Side-chain swaps in a minibinder against a dinitrogenase cofactor biosynthesis domain

The target is a dinitrogenase iron-molybdenum cofactor biosynthesis domain-containing protein from Desulfovibrionaceae.

Target sequence: MEKILIPLLGKELAPRFDLAAEVLVVSIIRETSAMGRVEEKNVAIENPSAESMCRAAVSEGIQTVICAGIEKEFFDFLEWKGIRVVDDICGPADIVLEAYLGGRIAHGQNYYQETK

Starting binder: SRAAFAAYELTPEEYEEFAAELLRAMGGRANFRSPTAAKTVVYSLLRQAVRELFGDEPSANPTEEDRRRVRRELRRALRRFAREARR

Computed backbone of the complex, before any changes:
């Protein structure tokens, strides 16, 4: 099972990792068949801060964070904890998630616009 | 609506200028990991400003006054964003 965290502002990626009051947690469940399942949940973050977001990522067993702006200190902390960070992304969360699941996510991508 | 938003796009020079303004408002030296993150934030806030002023389906033919209103709203949004970052 793979878990992904996406900081949210409404239905879009939050402009900043450290001030999101809500995150999308996505669980990708691989079965012995070729069919996988994708489960999503919205999680509220009380007292948003970089510390609380980093703590949530670790405690939820997150393997990948997909976010927009993140400061280097927190990027490095997450990577030191074995959590991959794909940063500098913007767009609707559902479009960004589709891009990730299709293997098309890339640093610096703007999913309000088409990318190839 | 993507086509309509293109009519409100900033020039590359304007993106640089607003990104610098954002970083100053955040206390001078936000240390974003990505060198383009400030411009990405500006882009997101520009989309919010257009949506705030004109809704989800803005005109594809903004007047010069419309463009000025967008830039004013963008600057207000940058300052709110920077203020929230300091909490």
């Amino acid at each position: 099972m793979e878990k992904i965290l996406i900081p949210l502002l409404g239905k879009e990626l939050a402009p900043r990792f450290d001030l999101a009051a809500e995150v999308l947690v996505v669980s990708i469940i691989r079965e012995t068949s070729a069919m996988g399942r994708v489960e999503e949940k919205n999680v509220a973050i009380e007292n948003p801060s970089a510390e609380s977001m980093c703590r949530a990522a670790v405690s939820e067993g997150i393997q990948t964070v997909i976010c927009a702006g993140i400061e280097k200190e927190f990027f490095d902390f997450l990577e030191w904890k074995g959590i991959r960070v794909v940063d500098d992304i913007c767009g609707p969360a559902d479009i960004v998630l589709e891009a990730y699941l299709g293997g098309r996510i890339a640093h610096g991508q703007n999913y309000y616009q088409e990318t190839k | 609506s993507r086509a309509a938003f293109a009519a409100y796009e900033l020039t590359p020079e304007e993106y640089e200028e607003f990104a610098a303004e954002l970083l100053r408002a955040m206390g001078g030296r936000a240390n974003f990991r990505s060198p383009t993150a400030a411009k990405t934030v500006v882009y997101s806030l520009l989309r919010q400003a257009v949506r705030e002023l004109f809704g989800d389906e803005p005109s594809a033919n903004p007047t010069e006054e419309d463009r000025r209103r967008v830039r004013r709203e963008l600057r207000r949004a940058l300052r709110r964003f920077a203020r929230e970052a300091r909490r």

All structures and binding effects here are computed predictions, and experiments might show something different.

1. A37N puts an amide in binder helix 3, where Ala37 only grazes the target's Gly69 and Asp88. Per the predictions, the swap appears to compromise binding. The variant has no reliable placement on the target, perhaps because this spot has room only for a small side chain. The starting design remains the running best.

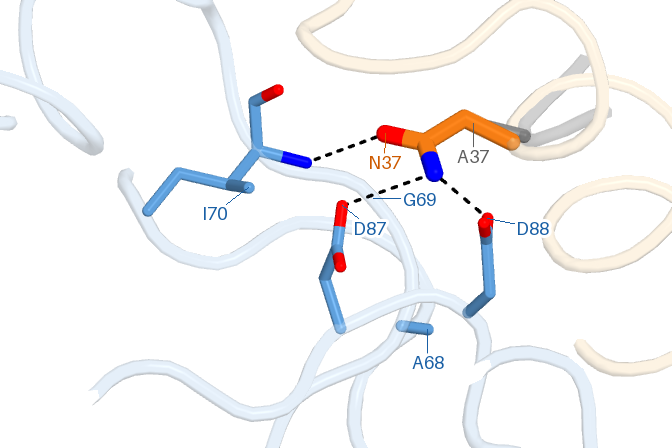
A37N near target Gly69 and Asp88, with the old side chain in gray, the new one in orange and target residues in blue. Only one of the repeated predictions is pictured each time, with dashes for its possible hydrogen bonds; the description keeps to bonds found in a majority of the models.

2. F32L replaces a binder loop phenylalanine that rests against the target's Gly69 and Ile70. If tested, it is expected to come out far behind the running best. Its binding position is uncertain. Leucine is still hydrophobic, but it probably cannot cover this stretch as a flat ring does.

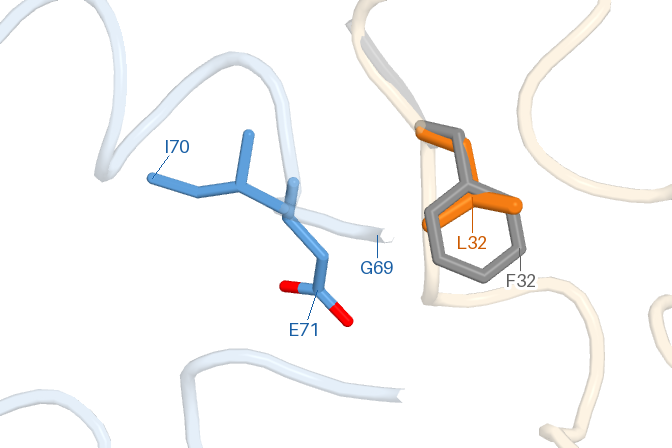
F32L beside target Gly69, Ile70 and Glu71.

3. In N31Y+A37R+R51Y, the outgoing Asn31 shares a backbone hydrogen bond with target Lys72, Ala37 brushes target Gly69 and Asp88, and Arg51 forms a salt bridge with target Glu12. As I read the prediction, the combination is a large loss for binding. No dependable complex emerges. Crowding at binder position 37 and a lost charge pair are both plausible, but the blame cannot be divided here.

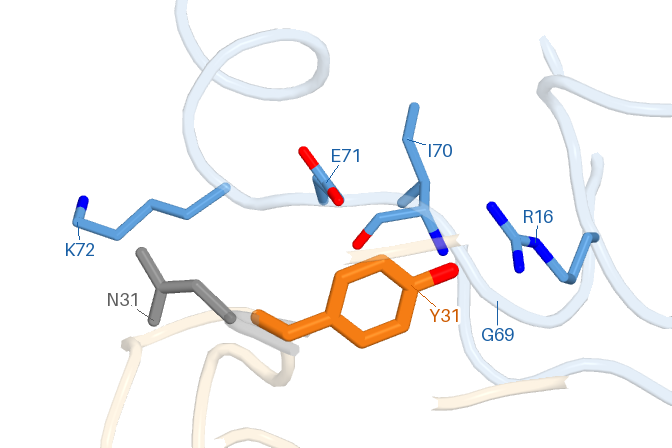
N31Y near target Ile70, Glu71 and Lys72.

4. R51E reverses the charge of the binder's Arg51, the helix 3 partner of target Glu12. Set against the running best, its predicted binding is far inferior. Its contacts cannot be read with confidence, but the swap likely turns an attraction into a repulsion between acidic side chains.

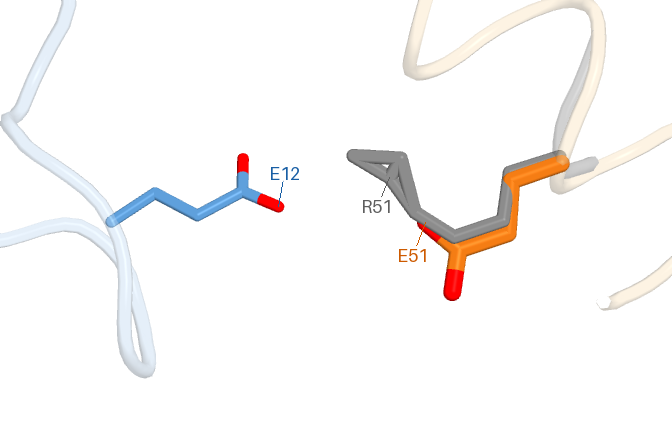
R51E and target Glu12, with the variant laid onto the earlier design's pose.

5. F32I puts a beta-branched side chain where the binder's Phe32 lies against target Gly69 and Ile70. When introduced into this binder, it is predicted to impair binding severely. The variant finds no settled position. Together with the leucine result, this suggests that the ring's size and shape matter beyond simple hydrophobicity.

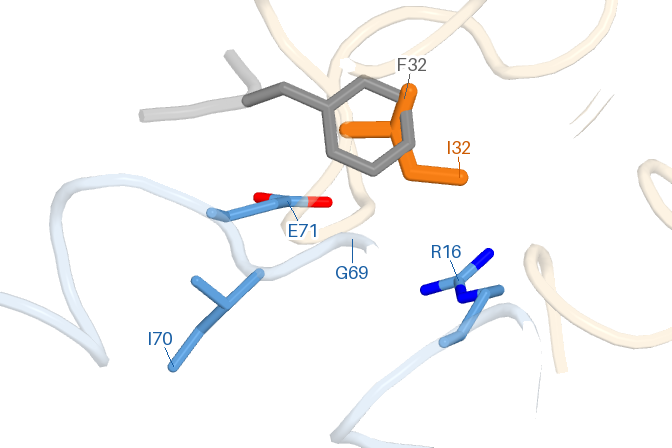
F32I overlaid on the earlier design's pose, near target Gly69 and Ile70.

6. S34N enlarges a binder loop serine that sits against target Asp88 and hydrogen-bonds to both it and target His107. Taken on its own, the swap appears to disfavor binding in the model. The new contacts are uncertain. A short hydroxyl may meet these partners at a distance and angle that an amide cannot match.

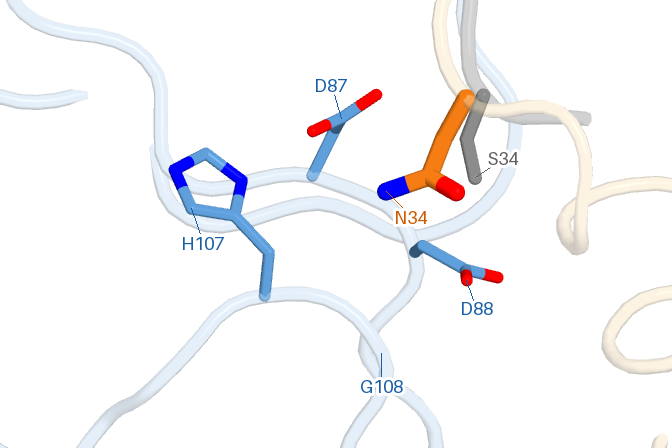
S34N beside target Asp88 and His107.

7. S44I changes Ser44 of binder helix 3, which makes only glancing contact with target Cys90 and Tyr112. Per the predictions, it appears to boost binding greatly, and the variant becomes the running best. Ile44 nestles against target Pro15 and Cys90, probably burying nonpolar surface that serine leaves uncovered. Nearby, binder Tyr43 trades packing against target Gln113 for Cys90, and binder Thr40 eases off target Asp88 while keeping its hydrogen bond.

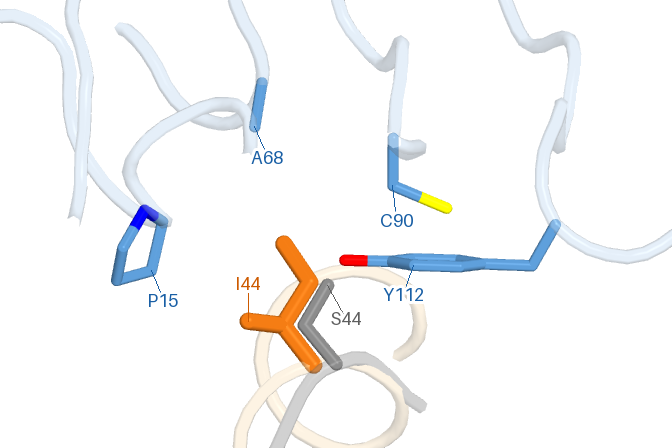
S44I among target Pro15, Ala68, Cys90 and Tyr112.

8. T36N+I44V alters the binder's loop residue Thr36, which hydrogen-bonds to target Asp88, and its Ile44, which touches target Pro15 and Cys90. If tested, the pair is expected to finish behind the running best. Asn36 hardly reaches Asp88, while Val44 keeps the same partners. Binder Met26 and Phe81 pick up contacts with target Arg16 and Leu19, respectively. The missing hydrogen bond, the smaller valine or both could be responsible.

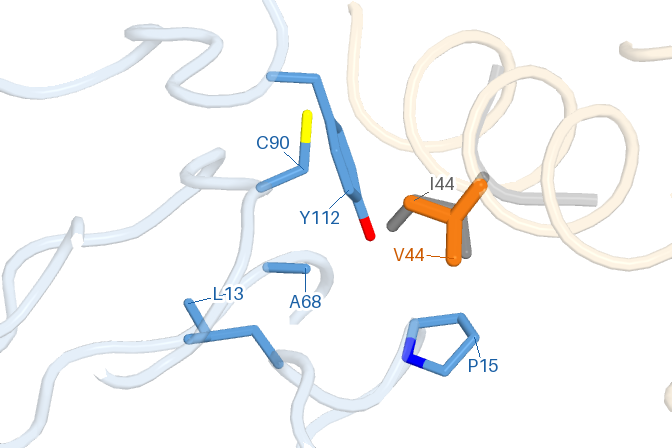
I44V among target Pro15, Cys90 and Tyr112.

9. T40I replaces Thr40 of binder helix 3, which hydrogen-bonds to target Asp88 and leans on target Cys90. The way I see the prediction, this is a large loss for binding. Ile40 touches both residues but cannot make the hydrogen bond. In the binder loop, Arg33 also loses its bond to target His107, and Ser34 its packing against Asp88. The hydroxyl probably helps organize this polar cluster.

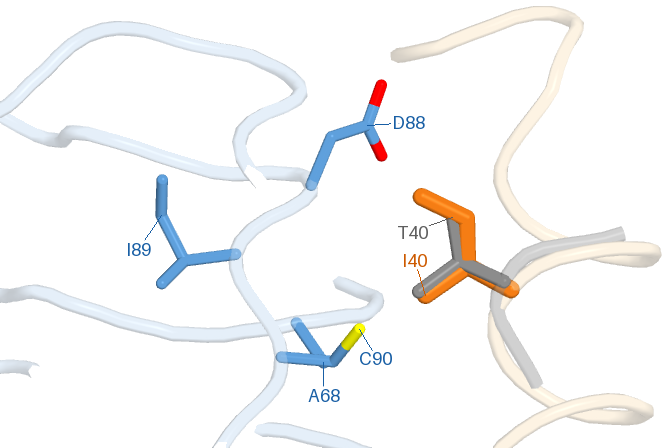
T40I beside target Asp88 and Cys90.

10. R2A+V41E changes binder Arg2 in helix 1 and Val41 in helix 3, which in the running best only skim target Lys116 and Pro15, respectively. Compared with the running best, the variant's computed binding is far inferior. No trustworthy arrangement is found. A carboxylate beside the nonpolar proline is a likely cost, although neither swap is tested alone.

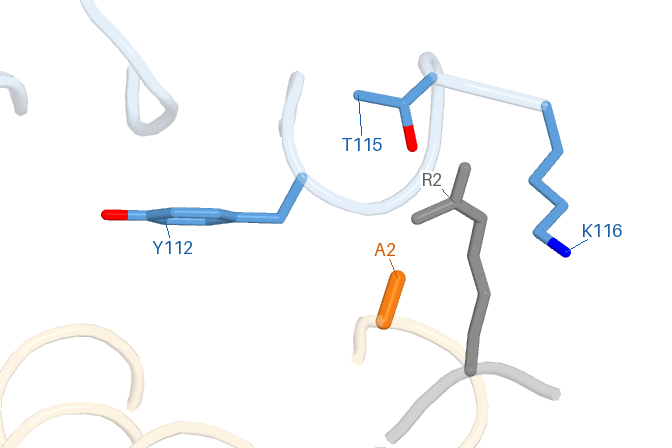
R2A superimposed on the earlier design's pose, with target Tyr112, Thr115 and Lys116.

11. V41I adds a carbon to the binder's Val41, which just reaches target Pro15. When introduced into this binder, it improves predicted binding and is carried forward. Ile41 now sits against the proline ring, so the extra reach plausibly closes a small hydrophobic gap.

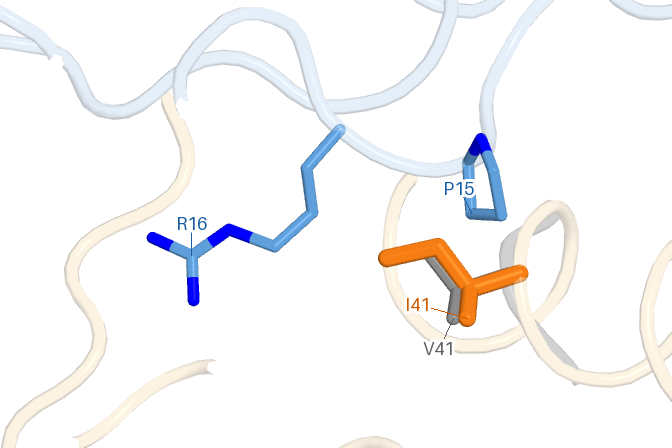
V41I near target Pro15 and Arg16.

12. Y43R+R47H+F81L spans two binder helices. In helix 3, Tyr43 lies against target Cys90, Asn110 and Tyr112, and Arg47 against that same tyrosine; in helix 4, Phe81 covers target Pro15 and Arg16. Taken together, the swaps appear to favor binding in the model, and all join the running best. The new side chains keep those partners, and Leu81 adds target Leu19. Binder Thr40 regains its packing against target Asp88, and binder Gln48 meets target Leu9. The overall fit may be closer, but no single swap can take the credit.

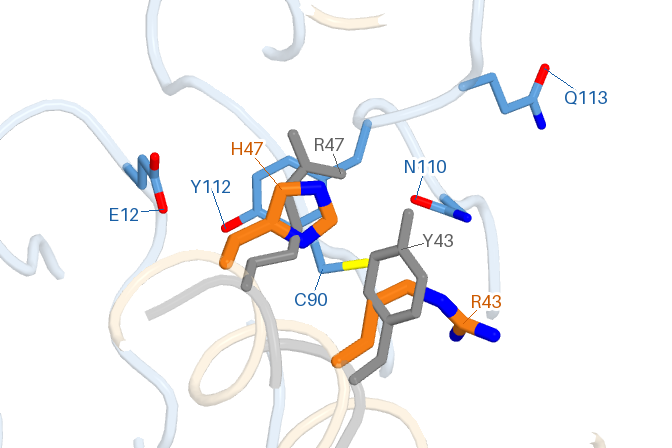
Y43R+R47H near target Cys90, Asn110 and Tyr112.

13. R33I replaces a binder loop arginine. On the target, Arg33 makes a backbone hydrogen bond with Ile70, a salt bridge with Asp87 and a hydrogen bond to His107, while lying along Lys72, Phe75 and Asp87. Per the predictions, the swap appears to compromise binding badly. The variant cannot be placed reliably, presumably because isoleucine lacks the reach, charge and side-chain donors for this site.

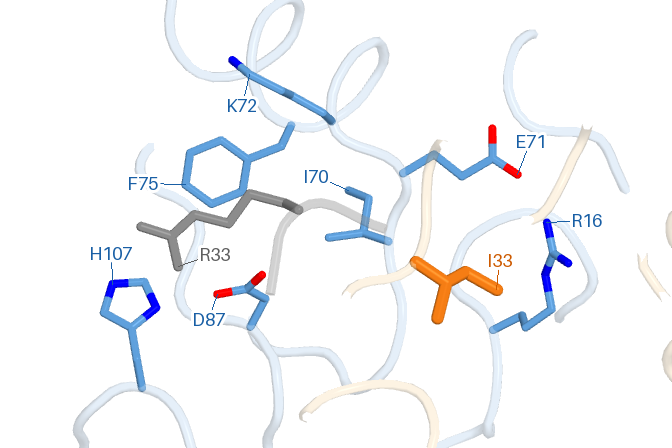
R33I laid onto the earlier design's pose, near target Phe75, Asp87 and His107.

14. A20E+L22Y changes Ala20 and Leu22 in binder helix 2, neither of which consistently touches the target. If tested, the pair is expected to come out ahead of the running best, and both swaps are kept. Tyr22 hydrogen-bonds to target Arg16, and binder Ala85 settles against the same arginine, while Glu20 has no lasting target contact. The tyrosine's reach offers a possible explanation, but its effect is not separated from that of the glutamate.

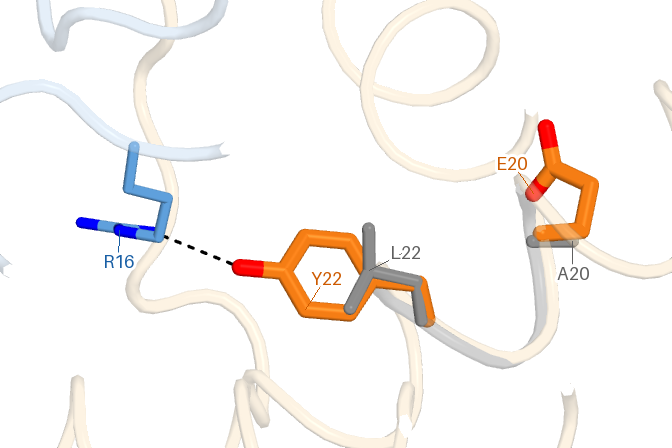
A20E+L22Y shown with target Arg16.

15. E84M removes a charge from binder helix 4, where Glu84 lightly brushes target Leu19. As I read the prediction, it is a non-event for binding, so the running best keeps glutamate. Met84 touches Leu19 just as faintly, suggesting that neither side chain contributes much there.

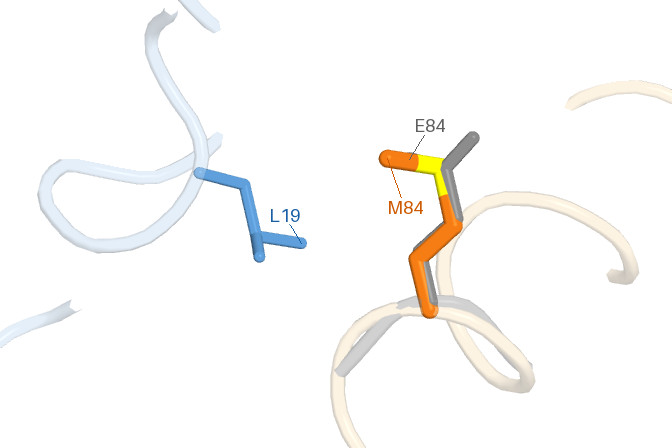
E84M beside target Leu19.

16. T40Y puts an aromatic ring in place of binder Thr40, which hydrogen-bonds to target Asp88 and fits against it and target Cys90. Set against the running best, its predicted binding is far inferior. No clear binding position emerges. Tyrosine has a hydroxyl too, but probably holds it too far out, on a ring too bulky for the space.

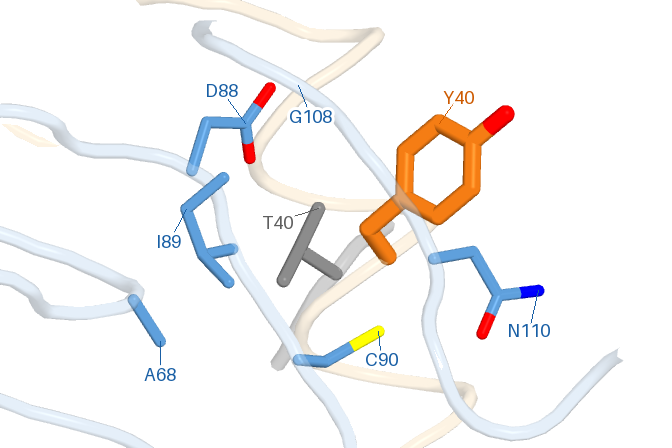
T40Y overlaid on the earlier design's pose, near target Asp88 and Cys90.

The best design overall is variant 14, which carries A20E+L22Y+V41I+Y43R+S44I+R47H+F81L. Its predicted binding is far better than that of the start, and its interface is modelled with confidence.

Final binder: SRAAFAAYELTPEEYEEFAEEYLRAMGGRANFRSPTAAKTIVRILLHQAVRELFGDEPSANPTEEDRRRVRRELRRALRRLAREARR

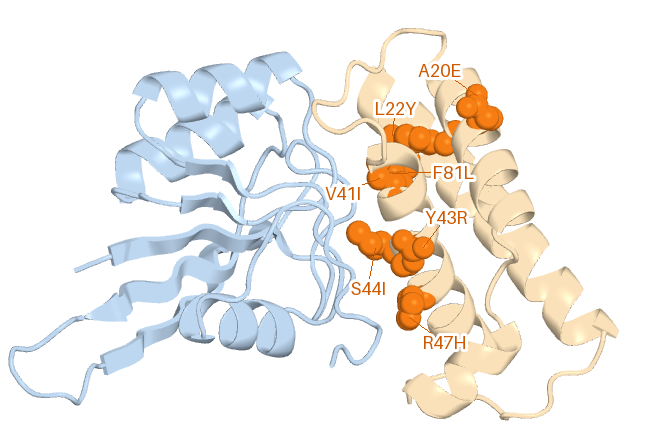
The whole final complex, with the target in pale blue, the binder in pale orange and side chains that differ from the start as orange spheres.

Against this target, the predictions favor a binder loop whose backbone, at positions 31 and 33, pairs with target Lys72 and Ile70. That loop does best with the ring of Phe32 over target Gly69 and Ile70, and the long, charged Arg33 reaching target Asp87 and His107. Small hydroxyl side chains at binder positions 34, 36 and 40 surround target Asp88, and binder Arg51 complements target Glu12.

Beside these polar contacts, the predictions favor isoleucine at binder positions 41 and 44, covering the nonpolar patch around target Pro15 and Cys90. Binder Arg43, His47 and Leu81 are supported only as a group, and Tyr22, which reaches target Arg16, only alongside Glu20.

In the binder, the predictions argue against leucine or isoleucine at 32, isoleucine at 33, an amide at 34, added bulk at 37, a nonpolar or large residue at 40, and negative charge at 51 and probably at 41.